Biochemist: A tyrosine sits on a helix of our target, a bacterial XRE family transcriptional regulator, facing an antibody Fv.

The target: MGNKYTVPLNVGAIRESCFRPADKWTPPTGDELRYLLENVLNLSQEGLARHVGVNGRTVRRWVNGESDIAYSVWCILCIDAGLPPIWK

The starting antibody: VH: QVHLVQSGAEVKKPGASVKVSCKASGYSFNVYQIHWVRQAPGQRLEWMGWIHIRLGNTRYSQKFQDRVTITRDTSASTAYMELSSLRSEDTAVYYCALLVIYYLEGGLDIWGQGTMVTVSS VL: DIVMTQSPDSLAVSLGERATINCKSSQNLQYGDSGNSFLAWYQQKPGQPPKLLFYWASIRASGVPDRFSGSGSGTDFTLTISSLQAEDVAVYYCHQFRNGTRTFGGGTKVEIK

Structural biologist: That is Tyr35, numbering each chain sequentially. All structures and binding effects here are computed, not measured.

Biochemist: Does replacing heavy tyrosine 103 to lysine, with light tyrosine 31 to arginine, outperform the starting baseline?

Structural biologist: No, it is predicted to underperform. Heavy Tyr103 rests on target Pro8. Light Tyr31 hydrogen-bonds to the target's Ala13 backbone and lies against Ala13, Asp31 and Tyr35. The variant has no reliable pose, and either replacement could be responsible.

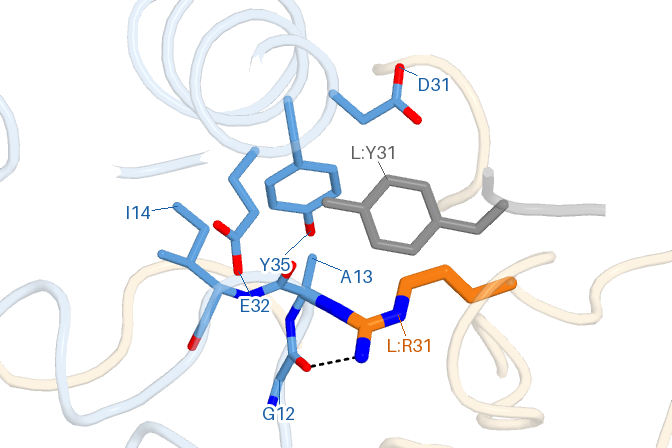
Light tyrosine 31 to arginine near target Ala13, Asp31 and Tyr35, with the old side chain gray, the new orange and the target blue. The close-ups each come from a single predicted structure, whose polar contacts are dashed; only those that persist from model to model count as bonds in the text.

Biochemist: Would heavy arginine 59 to histidine bind better or worse?

Structural biologist: About the same, by prediction. Both lie against target Asn42, so arginine's charge seems dispensable.

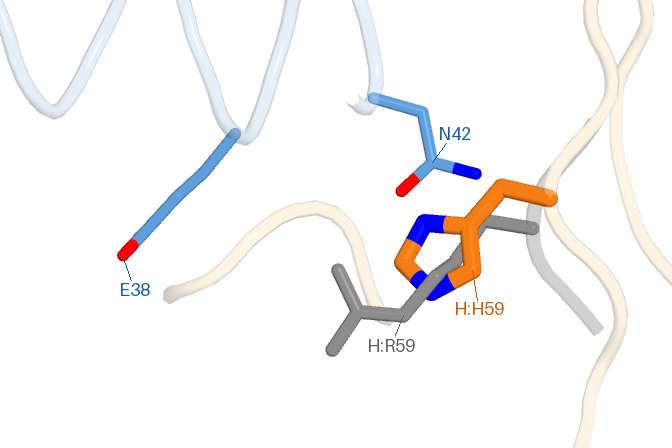
Heavy arginine 59 to histidine near target Glu38 and Asn42.

Biochemist: Summarise the consequence of light tyrosine 31 to aspartate.

Structural biologist: Reduced predicted binding, with no dependable pose. This isolates light Tyr31. A short carboxylate probably cannot reproduce the ring's packing or the hydroxyl's reach to target Ala13.

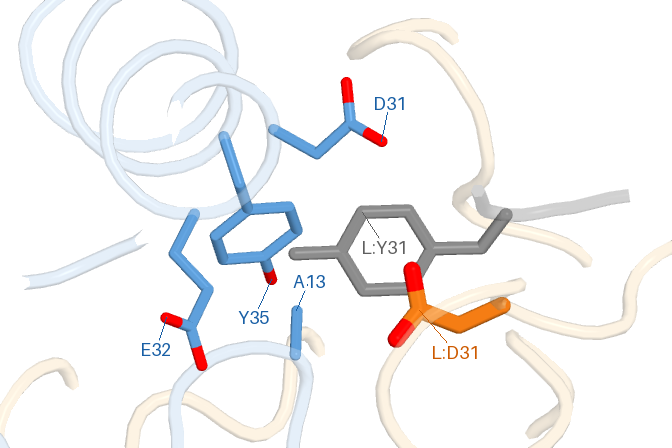
Light tyrosine 31 to aspartate near target Ala13, Asp31 and Tyr35.

Biochemist: Does heavy arginine 59 to tyrosine raise binding?

Structural biologist: No, it lowers predicted binding and leaves the pose uncertain. Since histidine is tolerated, the larger ring may fit poorly beside target Asn42.

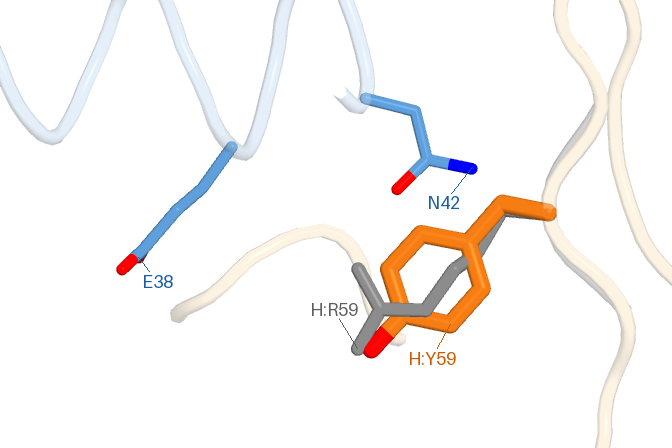
Heavy arginine 59 to tyrosine near target Glu38 and Asn42.

Biochemist: Would heavy tyrosine 103 to glutamate, with light tyrosine 31 to serine, compromise the hold?

Structural biologist: Likely, yes; no trustworthy pose emerges. The rings covering target Pro8 and Tyr35 both go, and serine's hydroxyl probably falls short of Ala13. Their effects cannot be separated.

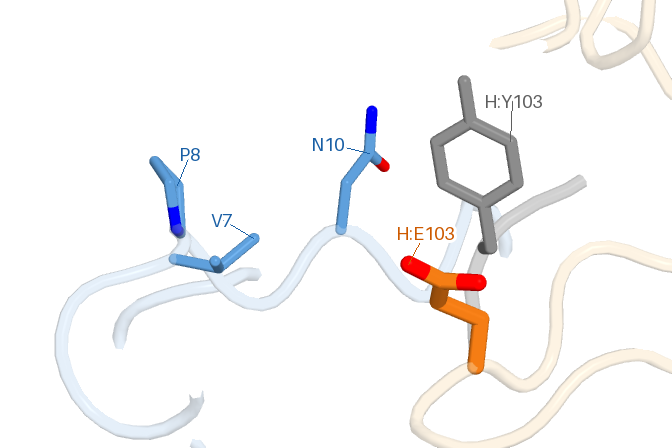
Heavy tyrosine 103 to glutamate near target Val7, Pro8 and Asn10.

Biochemist: Does heavy tyrosine 102 to phenylalanine outperform the baseline?

Structural biologist: No, it is modelled on par. The ring trades target Val7 and Leu83 for Pro8, and heavy Val31 meets target Gly82. The backbone hydrogen bond to target Asn39 passes from light Gly100 to light Phe97. These exchanges apparently balance.

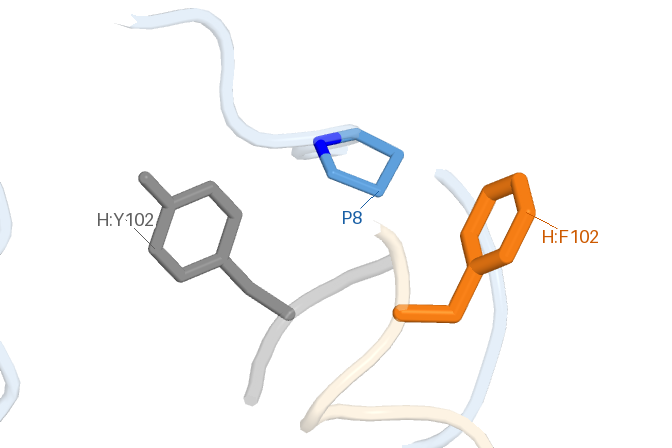
Heavy tyrosine 102 to phenylalanine near target Pro8, with the old binder overlaid on the new pose.

Biochemist: Is heavy asparagine 57 to tyrosine, with light glycine 100 to asparagine, better or worse?

Structural biologist: Worse in the prediction, without a credible pose. Heavy Asn57 hydrogen-bonds to the target's Leu41 backbone, and light Gly100's backbone to target Asn39. Added bulk at either position could disturb these close approaches.

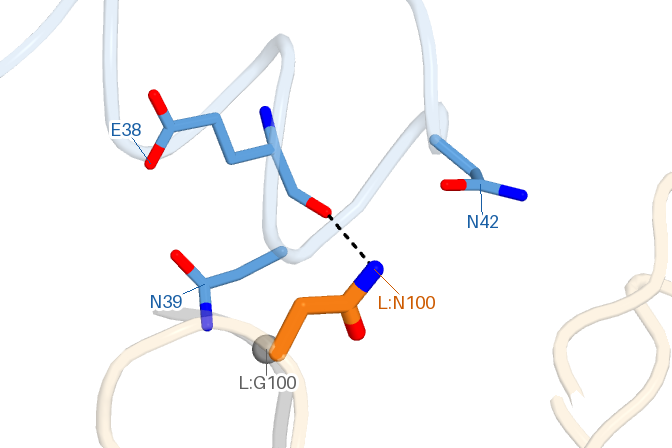
Light glycine 100 to asparagine near target Glu38, Asn39 and Asn42.

Biochemist: What follows from light tyrosine 31 to leucine, with light asparagine 99 to glutamine?

Structural biologist: Greatly reduced predicted binding, and an unresolved pose. Leucine cannot make tyrosine's hydrogen bond to target Ala13. Light Asn99 only grazes target Glu38 and Asn39, but its replacement may contribute too.

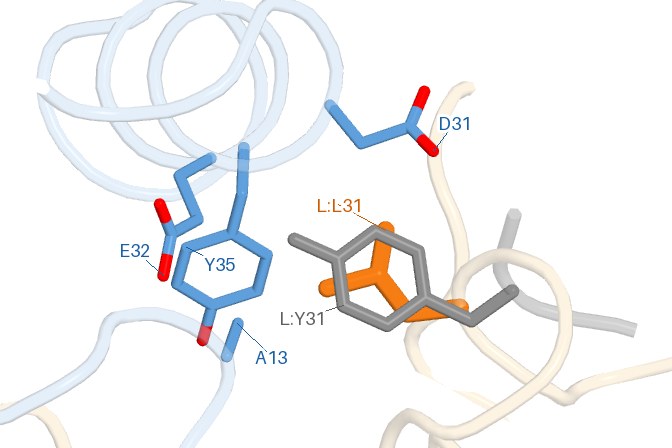
Light tyrosine 31 to leucine near target Ala13, Asp31 and Tyr35.

Biochemist: Does heavy tryptophan 50 to lysine raise binding?

Structural biologist: No, computed binding falls, and the pose is unreliable. Tryptophan offers target Asn42 a broad, flat face that flexible lysine probably cannot supply.

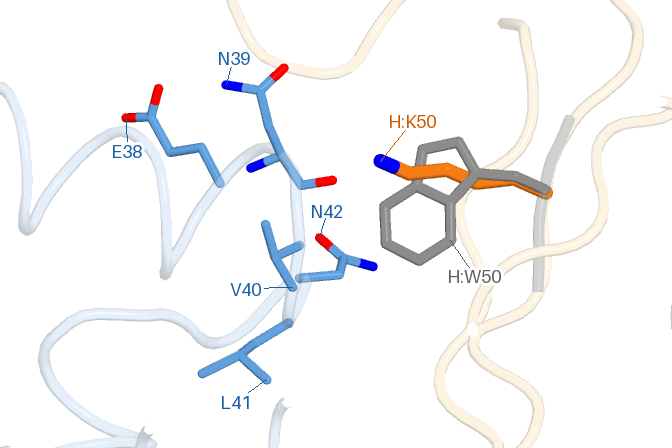
Heavy tryptophan 50 to lysine near target Val40 and Asn42, with the variant overlaid on the earlier pose.

Biochemist: Would heavy isoleucine 101 to valine weaken the hold?

Structural biologist: Unlikely; the modelled hold stays about the same. Isoleucine touches target Val40, while the shorter valine keeps no lasting contact, suggesting that this packing matters little.

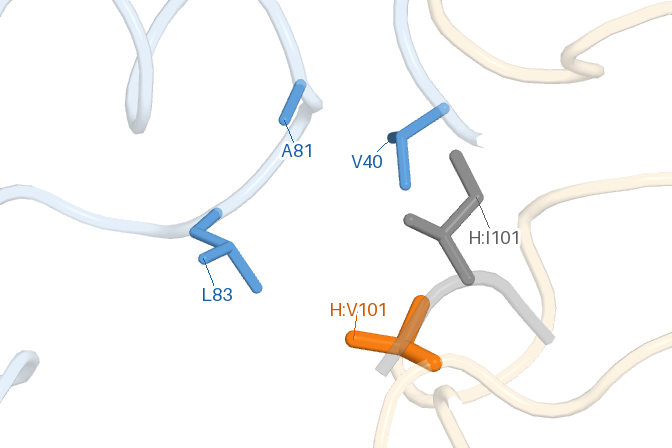
Heavy isoleucine 101 to valine near target Val40, Ala81 and Leu83.

Biochemist: Does heavy tyrosine 102 to threonine beat the baseline?

Structural biologist: No, predicted performance is level. Threonine keeps target Leu83 but loses Val7. Heavy Val31 and Arg54 gain packing on target Gly82 and Asp80 respectively, perhaps compensating.

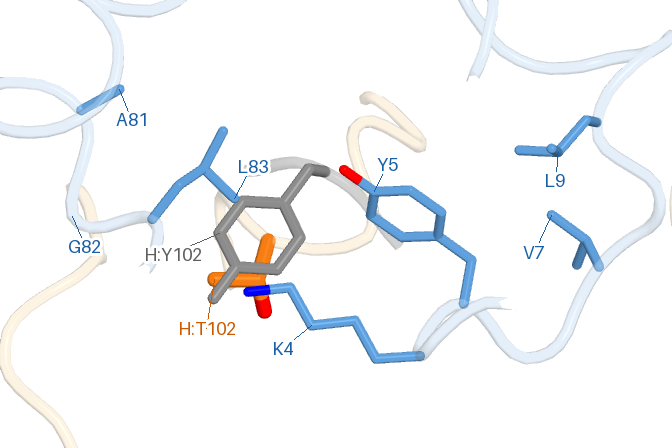
Heavy tyrosine 102 to threonine near target Val7 and Leu83.

Biochemist: Would heavy isoleucine 101 to leucine bind better or worse?

Structural biologist: Neither, according to the prediction. Leucine leaves target Val40 and merely brushes Val7, so branching seems unimportant here.

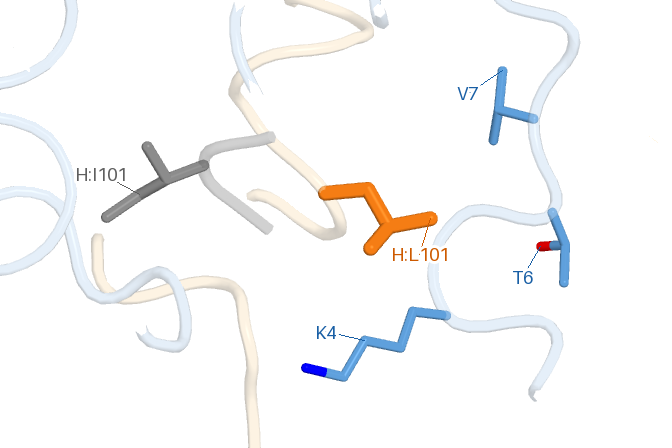
Heavy isoleucine 101 to leucine near target Thr6 and Val7, with the old binder overlaid on the new pose.

Biochemist: Summarise heavy histidine 52 to asparagine, with heavy tyrosine 103 to serine.

Structural biologist: Enhanced predicted binding; both enter the baseline. Where histidine leans on target Val40, asparagine hydrogen-bonds to the backbone of Val40 and Leu41. Serine gives up target Pro8 and skims Val7. Heavy Asn57 gains packing and a hydrogen bond at target Asn42, and heavy Arg54 meets target Asp80, while light Gly100 loses its bond to target Asn39. A compact amide plausibly suits exposed backbone, but neither replacement alone earns the credit.

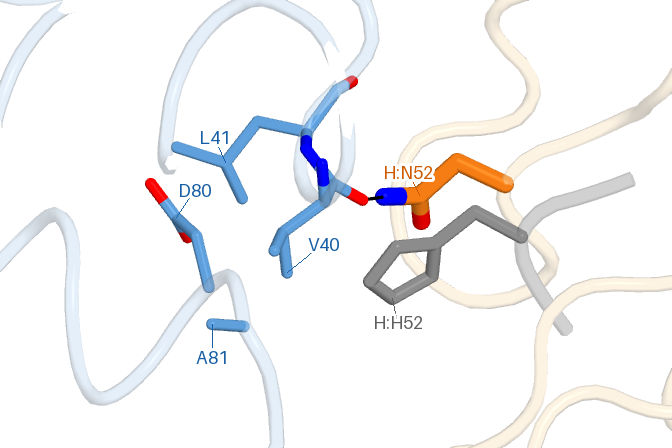
Heavy histidine 52 to asparagine near target Val40 and Leu41.

Biochemist: Does heavy isoleucine 101 to lysine raise binding from there?

Structural biologist: No, predicted binding is flat. Neither residue holds a consistent target contact in this background, which may explain why charge is tolerated. Heavy Tyr102 loses target Leu83 without evident cost.

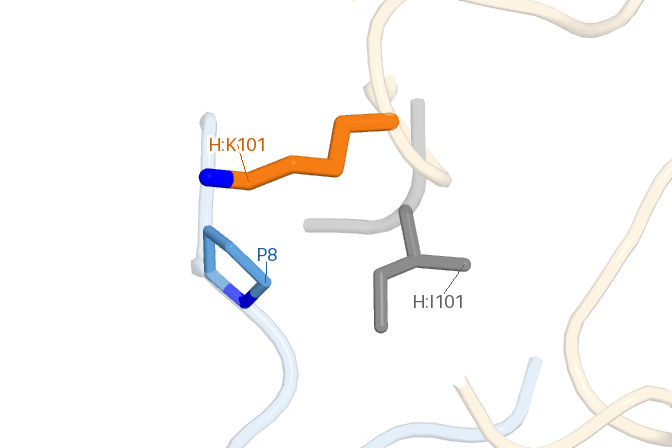
Heavy isoleucine 101 to lysine near target Pro8, with the old binder overlaid on the new pose.

Biochemist: Would heavy tyrosine 102 to aspartate compromise the hold?

Structural biologist: Unlikely; the computed hold is similar. Tyrosine here hydrogen-bonds to target Asn3 and packs against Val7, Leu83 and Pro84. Aspartate only grazes target Lys4 through Val7, and light Phe97 loses its bond to target Asn39. The contacts don't explain this tolerance.

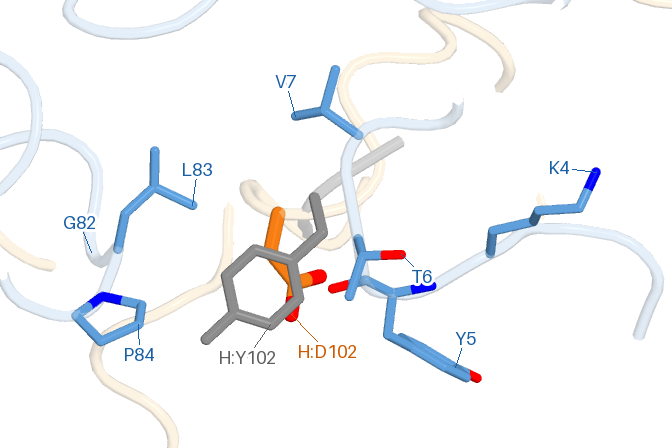
Heavy tyrosine 102 to aspartate near target Lys4, Val7 and Leu83.

Biochemist: Does heavy leucine 55 to alanine outperform the baseline?

Structural biologist: Yes, it is predicted to, and becomes the baseline. Leucine contacts target Leu41, Leu43 and Asp80; alanine scarcely reaches Asp80 and Ala81. Heavy Arg54 moves from target Asp80 to Gly82, packing there and hydrogen-bonding to its backbone. Heavy Asn57 swaps its contacts with target Asn42 for a bond to the Val40 backbone. Less bulk may let the loop settle better.

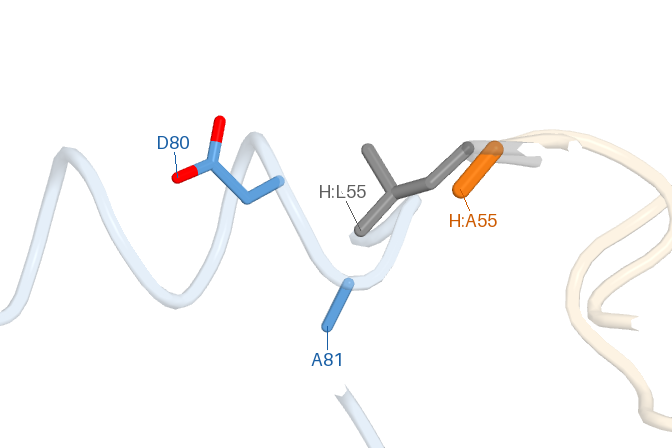
Heavy leucine 55 to alanine near target Asp80 and Ala81, with the old binder overlaid on the new pose.

Biochemist: On this baseline, is heavy tyrosine 102 to phenylalanine better or worse?

Structural biologist: Better in the prediction, and it is kept. Tyrosine rests on target Leu83 and Pro84. With a shift in pose, phenylalanine nestles among target Val7, Ile14, Phe19, Leu36, Val40 and Leu83, while heavy Leu104 releases target Ile14 and Tyr35. Shedding the hydroxyl probably eases burial in this hydrophobic pocket. The same replacement is neutral in the starting antibody, so it appears to depend on the intervening changes.

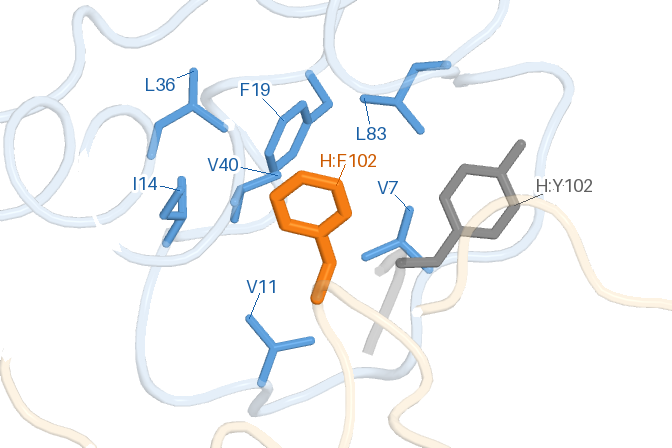
Heavy tyrosine 102 to phenylalanine near target Val7, Ile14, Phe19, Leu36, Val40 and Leu83.

Biochemist: Which design is best overall?

Structural biologist: The one carrying heavy Asn52, Ala55, Phe102 and Ser103. It is predicted to bind far better than the start, with a confidently modelled interface.

Its sequence: VH: QVHLVQSGAEVKKPGASVKVSCKASGYSFNVYQIHWVRQAPGQRLEWMGWINIRAGNTRYSQKFQDRVTITRDTSASTAYMELSSLRSEDTAVYYCALLVIFSLEGGLDIWGQGTMVTVSS VL: DIVMTQSPDSLAVSLGERATINCKSSQNLQYGDSGNSFLAWYQQKPGQPPKLLFYWASIRASGVPDRFSGSGSGTDFTLTISSLQAEDVAVYYCHQFRNGTRTFGGGTKVEIK

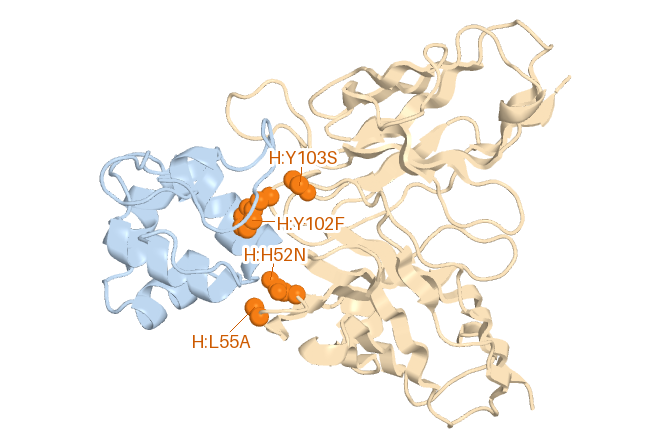
The final complex, target pale blue and binder pale orange, with side chains that differ from the start as orange spheres.

Biochemist: What does this target want from a binder?

Structural biologist: The predictions favor phenylalanine at heavy 102 in the hydrophobic pocket, given compact residues at heavy 52, 55 and 103. They favor hydrogen bonds to the target's backbone: heavy Asn57 to Val40 and Leu41, heavy Arg54 to Gly82, and heavy Asn52, in the final pose, to Ala81. Light Tyr31 is best kept against target Ala13 and Tyr35, and heavy Trp50 against target Asn42. Heavy 59 accepts arginine or histidine, and heavy 101 is permissive. They disfavor replacing light Tyr31, lysine at heavy 50, tyrosine at heavy 59, and enlarging heavy 57 and light 100 together.